# An antibody Fv against a bacterial DUF7793 domain-containing protein

The starting design was an antibody Fv: VH: QVQLVQSGAEVKKPGASVKVSCKAFGYTSTSYLIHWVRQAPGQGLEWVGWIIFDDDETNYAQKFQGRVTMTRDTSISTAYMELSRLRSDDTAVYYCARSEMFKYYFAIWGQGTMVTVSS VL: DIQMTQSPSSVSASVGDRVTIACRASESVGSYLNWYQQRPGKAPQLLIYAASNLQSGVPSRFSGSGSGTDFTLTINSLQPEDFATYYCQQYYQIPLTFGGGTKLEIK

It sat across loops and adjoining helices of its target, a bacterial DUF7793 domain-containing protein: MIDHIENKFVKYWIEDDILYTVYKDGASIDLSGAIKIVKDRLFLQQGKDFLIYCDLRGVKSVNKSARNYFALEGSVLIKAVALLVNPPLTSAISGFFLKANNPAFKIQIFTEKEDAIEFLNNIKTID

Predicted complex (target, then binder):
């Protein structure tokens, strides 16, 4: 069973029923990159939804076509997301995920990894 | 060569509005933030807000909510800041500055636009 | 809002001196602090980002240190072009806020 994937932009793995997503430092994401990122995530998920830990601190930029792609095709098979960002918490990247996606799933933003993981673990134990 | 060039000085009366422009040269990407920062004569720097240049999303300092509107026109690589209901303490040099979308330090600044509000 | 306090508000120094400028945040900002230089009549220029990283093209006589609430900009072997006003700026929290500035004058 494949439980990890790495591409040009991101590293994915599954641990304790959480899908971990870590963006590589300096990642600049265009439409073709967004398509690859989502395709690899969905391949790893094998039709199952996940709690997702998403470390965005390495991302340099996401262009408009990529942002639109994430908002439409990139929102499937998600139970909840913890986003780890560089400050400020109301940064442009945070606003993108909160406003553009208008998500059908619980999403919360953190600047500390431990708080992000605690958030996901709390959802796991309640469900 | 990357630079930001702003519109010229403005003199306004209290209650009027002003719209300052900031044109980008030498850029091939539109995935960045334009920030506006002002400086009253003899005073320090004050952040007004930002706009995502390839989108119309903005974030304004609470002090300016309801009086400031930031816009952009990607076809001419130009950002705008409009400040309404001007008062004398809005007299300042208004700078535009660029940051990366997700890293908030201002490596590139416009030359500044003096806005004077007087009776 | 996070208030940034700089000290001193002004300092007189001679070419060749070592100068230290302090910046204090009203609450922890981690390492999310920048330093700018502003010469009279000019726009600010970035010197240091993320507390201690020198911006490209900035002379090595400039250095930044600190984390949390207390930060320092140091200028070793002051040069004539260094007479300017220096600002710290936090980016840990919106609104982005600047210190009140430190004016460095020739003695």
């Amino acid at each position: 069973m494949i439980d990890h994937i790495e591409n040009k932009f991101v590293k994915y793995w599954i641990e304790d029923d959480i899908l971990y997503t870590v963006y590589k430092d300096g990642a600049s994401i265009d439409l073709s990159g967004a398509i690859k990122i989502v395709k690899d995530r969905l391949f790893l998920q094998q039709g199952k939804d996940f709690l997702i830990y998403c470390d965005l601190r390495g991302v340099k930029s996401v262009n408009k076509s990529a942002r639109n792609y994430f908002a439409l095709e990139g929102s499937v098979l998600i139970k909840a997301v913890a986003l780890l960002v560089n400050p400020p918490l109301t940064s442009a990247i945070s606003g993108f995920f909160l406003k553009a996606n208008n998500p059908a799933f619980k999403i919360q933003i953190f600047t500390e990894k431990e708080d992000a993981i605690e958030f996901l673990n709390n959802i796991k134990t309640i469900d | 060569q990357v630079q930001l060039v702003q519109s010229g000085a403005e003199v306004k009366k209290p209650g009027a509005s002003v719209k300052v422009s900031c044109k980008a040269f030498g850029y091939t990407s539109t995935s960045y933030l334009i920030h506006w920062v002002r400086q009253a004569p003899g005073q320090g720097l004050e952040w007004v807000g930002w706009i995502i240049f390839d989108d119309d999303e903005t974030n304004y300092a609470q002090k300016f909510q309801g009086r400031v509107t930031m816009t952009r026109d990607t076809s001419i690589s130009t950002a705008y800041m409009e400040l309404s209901r001007l008062r004398s303490d809005d007299t300042a040099v208004y700078y535009c500055a660029r940051s990366e979308m997700f890293k908030y330090y201002f490596a590139i600044w416009g030359q500044g636009t003096m806005v004077t509000v007087s009776s | 809002d996070i208030q940034m306090t700089q000290s001193p508000s002004s300092v007189s120094a001679s070419v060749g001196d070592r100068v230290t400028i302090a910046c204090r945040a009203s609450e922890s900002v981690g390492s999310y602090l920048n330093w700018y230089q502003q010469r009279p009549g000019k726009a600010p220029q970035l010197l240091i980002y993320a507390a201690s990283n020198l911006q490209s093209g900035v002379p090595s006589r400039f250095s930044g240190s600190g984390s949390g609430t207390d930060f320092t900009l140091t200028i070793n072997s002051l040069q004539p072009e260094d007479f300017a006003t220096y600002y710290c700026q936090q980016y840990y929290q919106i609104p982005l806020t600047f210190g009140g500035g430190t004016k460095l004058e020739i003695k």

All structures and binding effects described here were computed, not measured in a laboratory. Binder residues carry H: or L: for the heavy or light chain, target residues have no prefix, and numbering is sequential along each chain.

In CDR-H3, H:Phe102 lay against Val59, Lys60 and Ile93, while H:Tyr104 reached Pro88, Ser91 and Ala92. CDR-H2 supplied salt bridges, from H:Asp54 and H:Asp55 to Arg67 and from H:Glu57 to Lys99. The light chain covered Pro87 with L:Tyr32 and L:Tyr92, and Pro88 with L:Ile94.

## 1. L:Q93S

L:Gln93, in CDR-L3, only grazed Pro88. With serine in its place, predicted affinity stayed about the same, and the starting design was retained. Serine grazed the same proline, suggesting that the longer amide had contributed little.

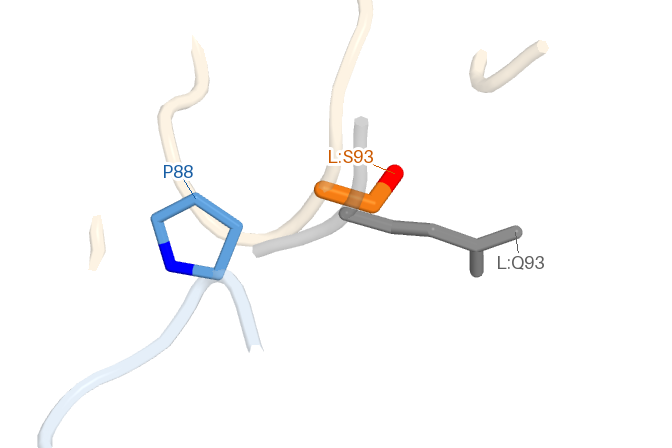
L:Q93S beside Pro88, with the old side chain in gray, the new one in orange and the target in blue. Here and below, any dashes link polar atoms that lie close in one sampled model; the description keeps to bonds found in a majority of the models.

## 2. H:Y104R

H:Tyr104 rested on Pro88 and Ser91 and hydrogen-bonded to the Ala92 backbone. Its replacement by arginine was predicted to be strongly unfavorable for binding and was dropped. The mutant could not be placed reliably on the target. A flexible cation was probably a poor substitute for an aromatic ring against proline.

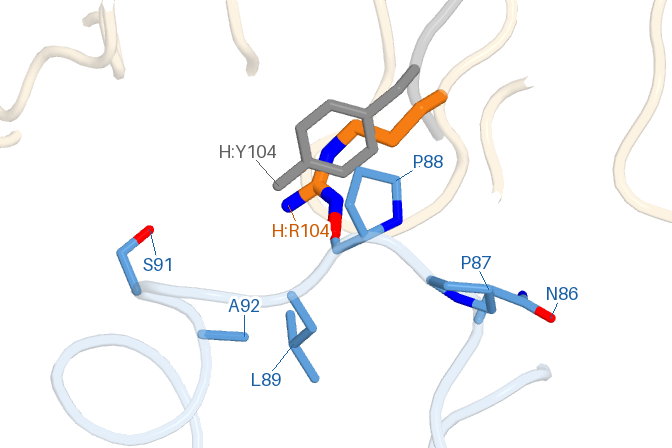
H:Y104R with Pro87, Pro88, Ser91 and Ala92.

## 3. H:F102L and H:Y104W

Leucine replaced the phenylalanine that touched Val59, Lys60 and Ile93, and tryptophan replaced the tyrosine over Pro88. The pair helped modelled binding, and this mutant became the best design so far.

H:Leu102 kept Val59 and Ile93, while H:Trp104 covered Pro88 and Thr90. The backbones of H:Met101 and H:Leu102 now hydrogen-bonded to that of Lys60. H:Met101 also met Ser61, and H:Asp54 bonded to the Lys64 backbone. The loop seemed better seated, although neither substitution could be credited alone.

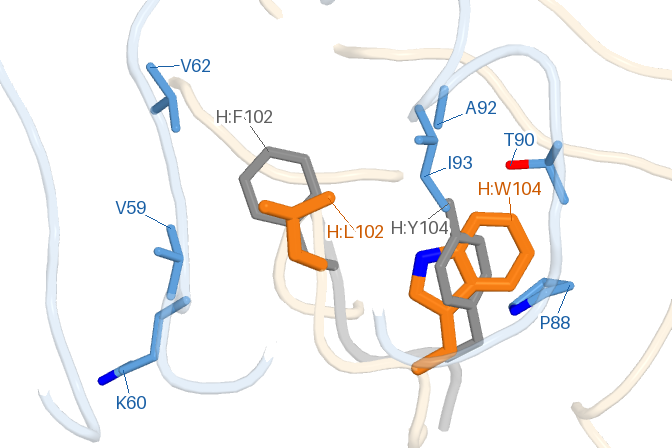
H:F102L and H:Y104W with Val59, Lys60, Pro88, Thr90 and Ile93.

## 4. H:S31D

H:Ser31, in CDR-H1, leaned on Asn63. Aspartate moved predicted binding in neither direction appreciably, so serine stayed. The new side chain kept Asn63 and added packing and a hydrogen bond with Ser61. The cost of taking water from a carboxylate may have cancelled that gain.

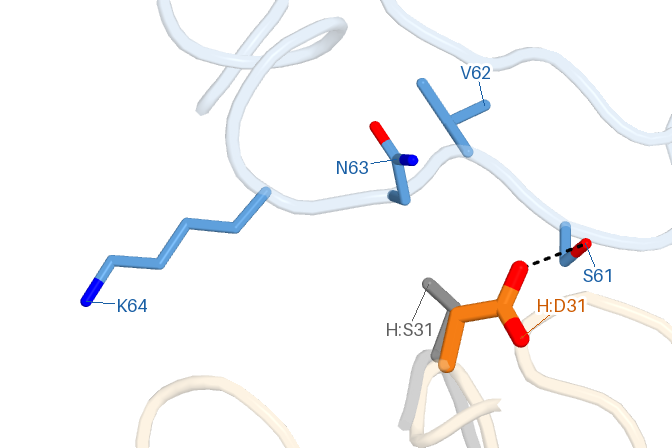
H:S31D beside Ser61, Val62, Asn63 and Lys64.

## 5. H:L102F and H:W104A

H:Leu102, against Val59 and Ile93, reverted to phenylalanine, while H:Trp104, over Pro88 and Thr90, was cut to alanine. Computed affinity decreased relative to the best design so far, and the pair was discarded.

Phenylalanine touched more of the stretch from Val59 to Val62, and L:Tyr32 gained a hydrogen bond to Asn86. Alanine, however, reached only Leu89, L:Ile94 lost Thr90, and H:Arg72 came near the similarly charged Lys64. Losing the indole plausibly outweighed the added contacts.

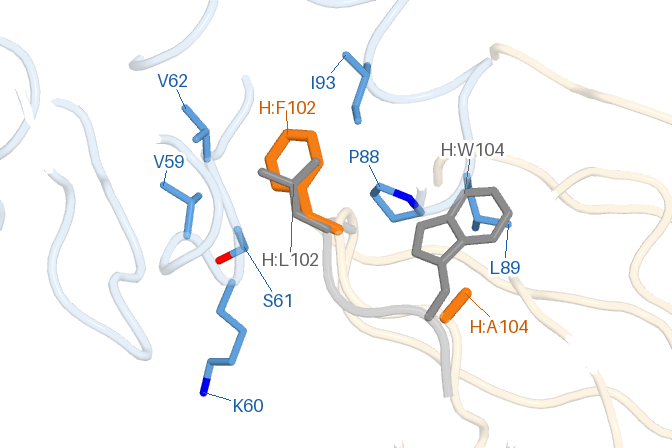
H:L102F and H:W104A with Val59 through Val62, Pro88, Leu89 and Ile93.

## 6. L:L96D

L:Leu96, in CDR-L3, had no persistent contact with the target. Aspartate there greatly diminished predicted affinity, and leucine was kept. The aspartate made no lasting contact either, so direct interactions did not explain the loss. This position commonly lies where the heavy and light domains meet, and a buried charge could have disturbed the loops above.

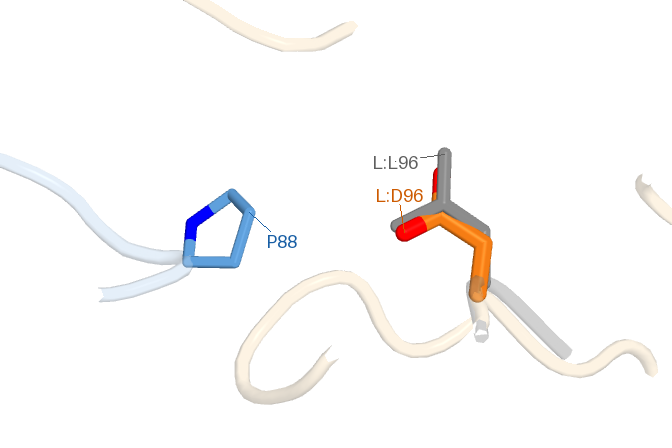
L:L96D shown with Pro88.

## 7. H:M101Y and L:Y32N

Tyrosine replaced H:Met101, which paired with the Lys60 backbone and lay along Ser61, Val62 and Arg67. Asparagine replaced L:Tyr32, the CDR-L1 residue against Asn86 and Pro87. The computed effect on binding was highly unfavorable, and neither was carried forward.

No dependable arrangement of the complex emerged. A rigid ring may have crowded the methionine's site, asparagine may have uncovered Pro87, or both.

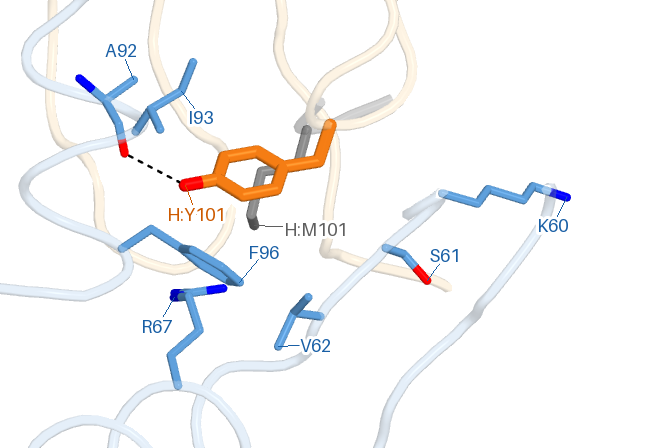
H:M101Y with Lys60, Ser61, Val62, Arg67 and Phe96.

## 8. L:Y91H

L:Tyr91, in CDR-L3, made only glancing contact with Pro87 and Pro88. Exchanging it for histidine helped predicted binding, and the substitution was adopted.

Histidine hydrogen-bonded to the Pro87 backbone. Elsewhere, H:Trp50 gained Pro88 and Thr90 and H:Leu102 reached Phe97, while H:Asp54 lost its bond to Lys64 and H:Met101 left Arg67. The smaller ring probably placed a donor where the proline carbonyl could accept it.

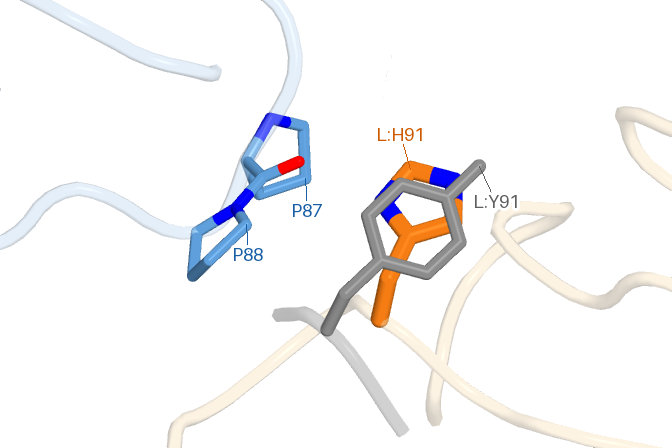
L:Y91H next to Pro87 and Pro88.

## 9. H:I52L

H:Ile52, in CDR-H2, by now rested on Phe96. Changing it to leucine moved modelled binding upward and gave a new best design so far.

Leucine itself merely brushed Arg67. Around it, H:Ser31 regained Asn63, H:Met101 regained Arg67 and H:Leu102 regained Ile93, although H:Trp50 left Pro88 and Thr90 and H:Leu102 lost a backbone hydrogen bond to Asn86. The benefit appeared indirect, as though moving the side-chain branch let neighboring loops settle.

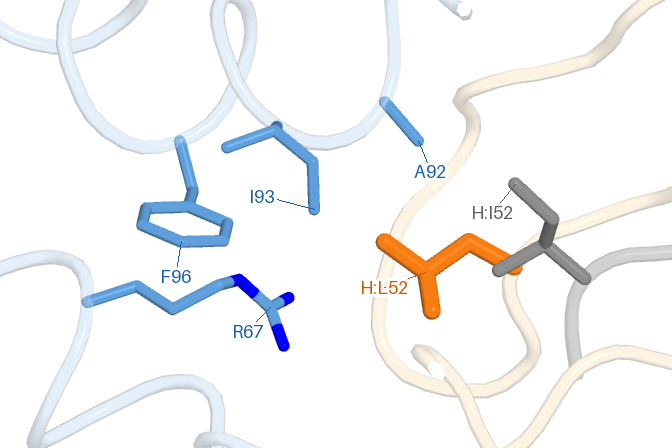
H:I52L with Arg67, Ala92, Ile93 and Phe96.

## 10. H:W50Y and H:K103V

Tyrosine replaced H:Trp50, which touched Ala92 from CDR-H2. Valine replaced H:Lys103, which formed a salt bridge with Asp25 and lay against Gly58 and Lys60. Predicted affinity increased over the best design so far, and both were kept.

H:Tyr50 met Thr90, while H:Val103 held only Lys60. Removing a positive charge beside Lys60 may have repaid the lost salt bridge, or tyrosine may simply have fitted better. The mutant did not separate these effects.

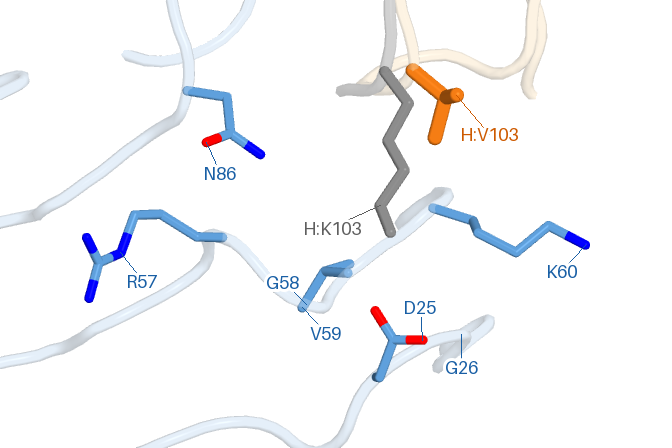
H:K103V with Asp25, Arg57, Gly58 and Lys60.

## 11. L:Y32I

L:Tyr32 lay over Asn86 and Pro87 and at this stage also hydrogen-bonded to Asn86. Isoleucine sharply diminished computed affinity and was rejected. It preserved the Pro87 contact but lost Asn86 entirely, which suggested that hydrophobic bulk could not replace the reach and hydrogen bonding of the phenol.

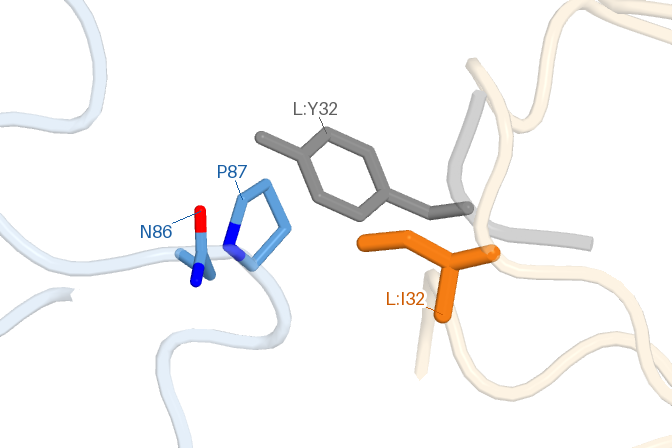
L:Y32I beside Asn86 and Pro87.

## 12. H:L52Y and L:Y32D

H:Leu52, lightly touching Arg67 and Ala92, became tyrosine, and L:Tyr32, the partner of Asn86 and Pro87, became aspartate. The combination was predicted to be very unfavorable for binding and was set aside.

The mutant's position on the target was uncertain. Loss of L:Tyr32 could have sufficed, given the preceding mutant, so the effect of tyrosine at H:52 remained unknown.

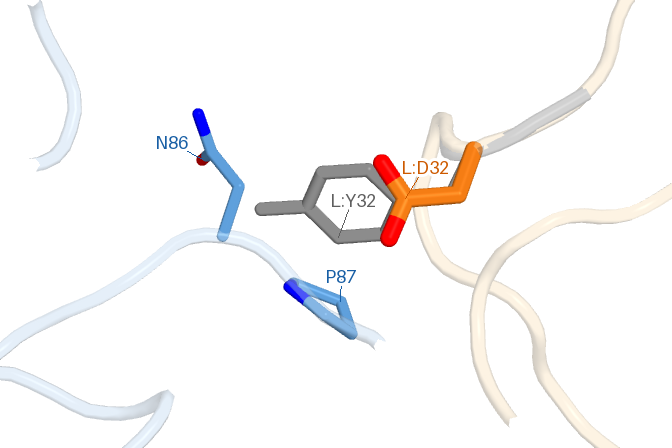
L:Y32D with Asn86 and Pro87, the mutant superimposed on the earlier design's bound position.

## 13. H:M101D

H:Met101 paired with the Lys60 backbone and contacted Ser61, Val62 and Arg67. Substituting aspartate hurt modelled binding, so methionine remained.

Aspartate kept Ser61, formed a salt bridge with Arg67 and hydrogen-bonded to the Val62 backbone, while H:Asp55 met Lys64. Yet the backbone pairing with Lys60 disappeared, as did packing against Val62 and Arg67. The new polar bonds apparently did not compensate, perhaps because Arg67 already had acidic partners in CDR-H2.

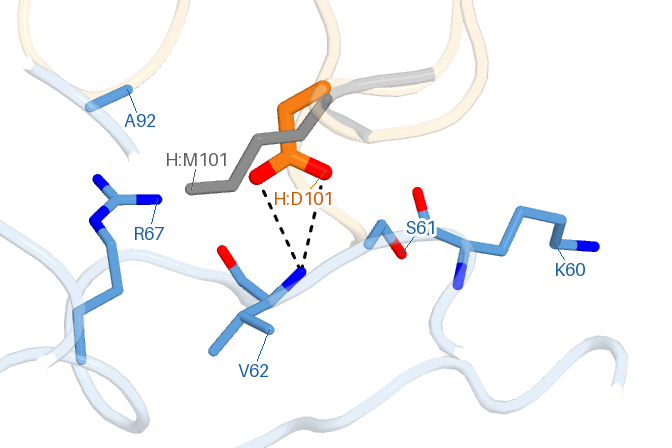
H:M101D with Lys60, Ser61, Val62 and Arg67.

## 14. H:W104S

H:Trp104, spanning Pro88 and Thr90, was replaced by serine. Predicted binding moved downward, and tryptophan was retained. Serine scarcely reached Pro88, and H:Met101 lost Val62. The indole therefore seemed both to cover its own patch and to brace the rest of CDR-H3.

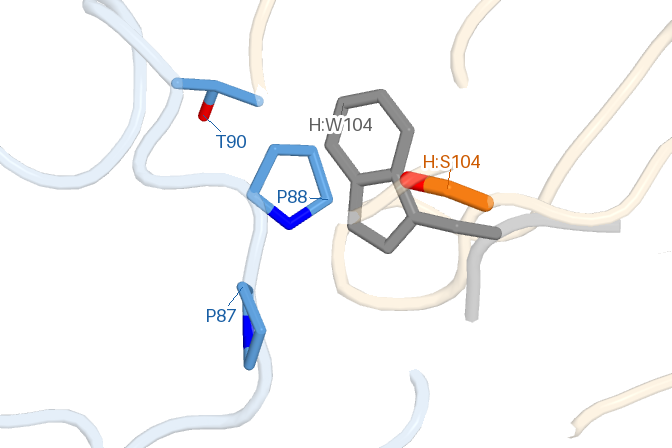
H:W104S with Pro87, Pro88 and Thr90.

## What the predictions favored

The best design overall was mutant 10, which carried H:W50Y, H:I52L, H:F102L, H:K103V, H:Y104W and L:Y91H. Its interface was modelled with confidence, and it was predicted to bind far better than the starting design.

Its sequence was: VH: QVQLVQSGAEVKKPGASVKVSCKAFGYTSTSYLIHWVRQAPGQGLEWVGYILFDDDETNYAQKFQGRVTMTRDTSISTAYMELSRLRSDDTAVYYCARSEMLVWYFAIWGQGTMVTVSS VL: DIQMTQSPSSVSASVGDRVTIACRASESVGSYLNWYQQRPGKAPQLLIYAASNLQSGVPSRFSGSGSGTDFTLTINSLQPEDFATYYCQQHYQIPLTFGGGTKLEIK

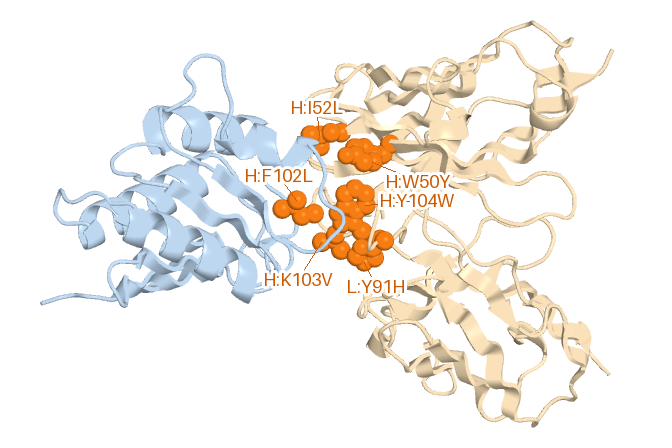
The whole final complex, with the target in pale blue, the binder in pale orange and side chains that differ from the start as orange spheres.

Around Asn86 to Thr90, the predictions favored rings: a large aromatic at H:104, a hydrogen-bonding tyrosine at L:32 and a compact donor, histidine, at L:91. Along Val59 to Val62, they favored backbone pairing with Lys60 and nonpolar side chains, with methionine at H:101 and leucine at H:102. Leucine was also preferred to isoleucine at H:52. H:Tyr50 and H:Val103 were supported only as a pair, and H:Leu102 only alongside H:Trp104. H:Asp54 and H:Asp55 complemented Lys64 and Arg67, though they were never varied.

The changes to avoid, according to the predictions, were a small or positively charged residue at H:104, loss of the tyrosine at L:32, and aspartate at H:101 or L:96. Added hydrogen bonds or salt bridges did not by themselves raise predicted affinity. The favored designs kept the target's prolines covered and CDR-H3 paired with the Lys60 backbone.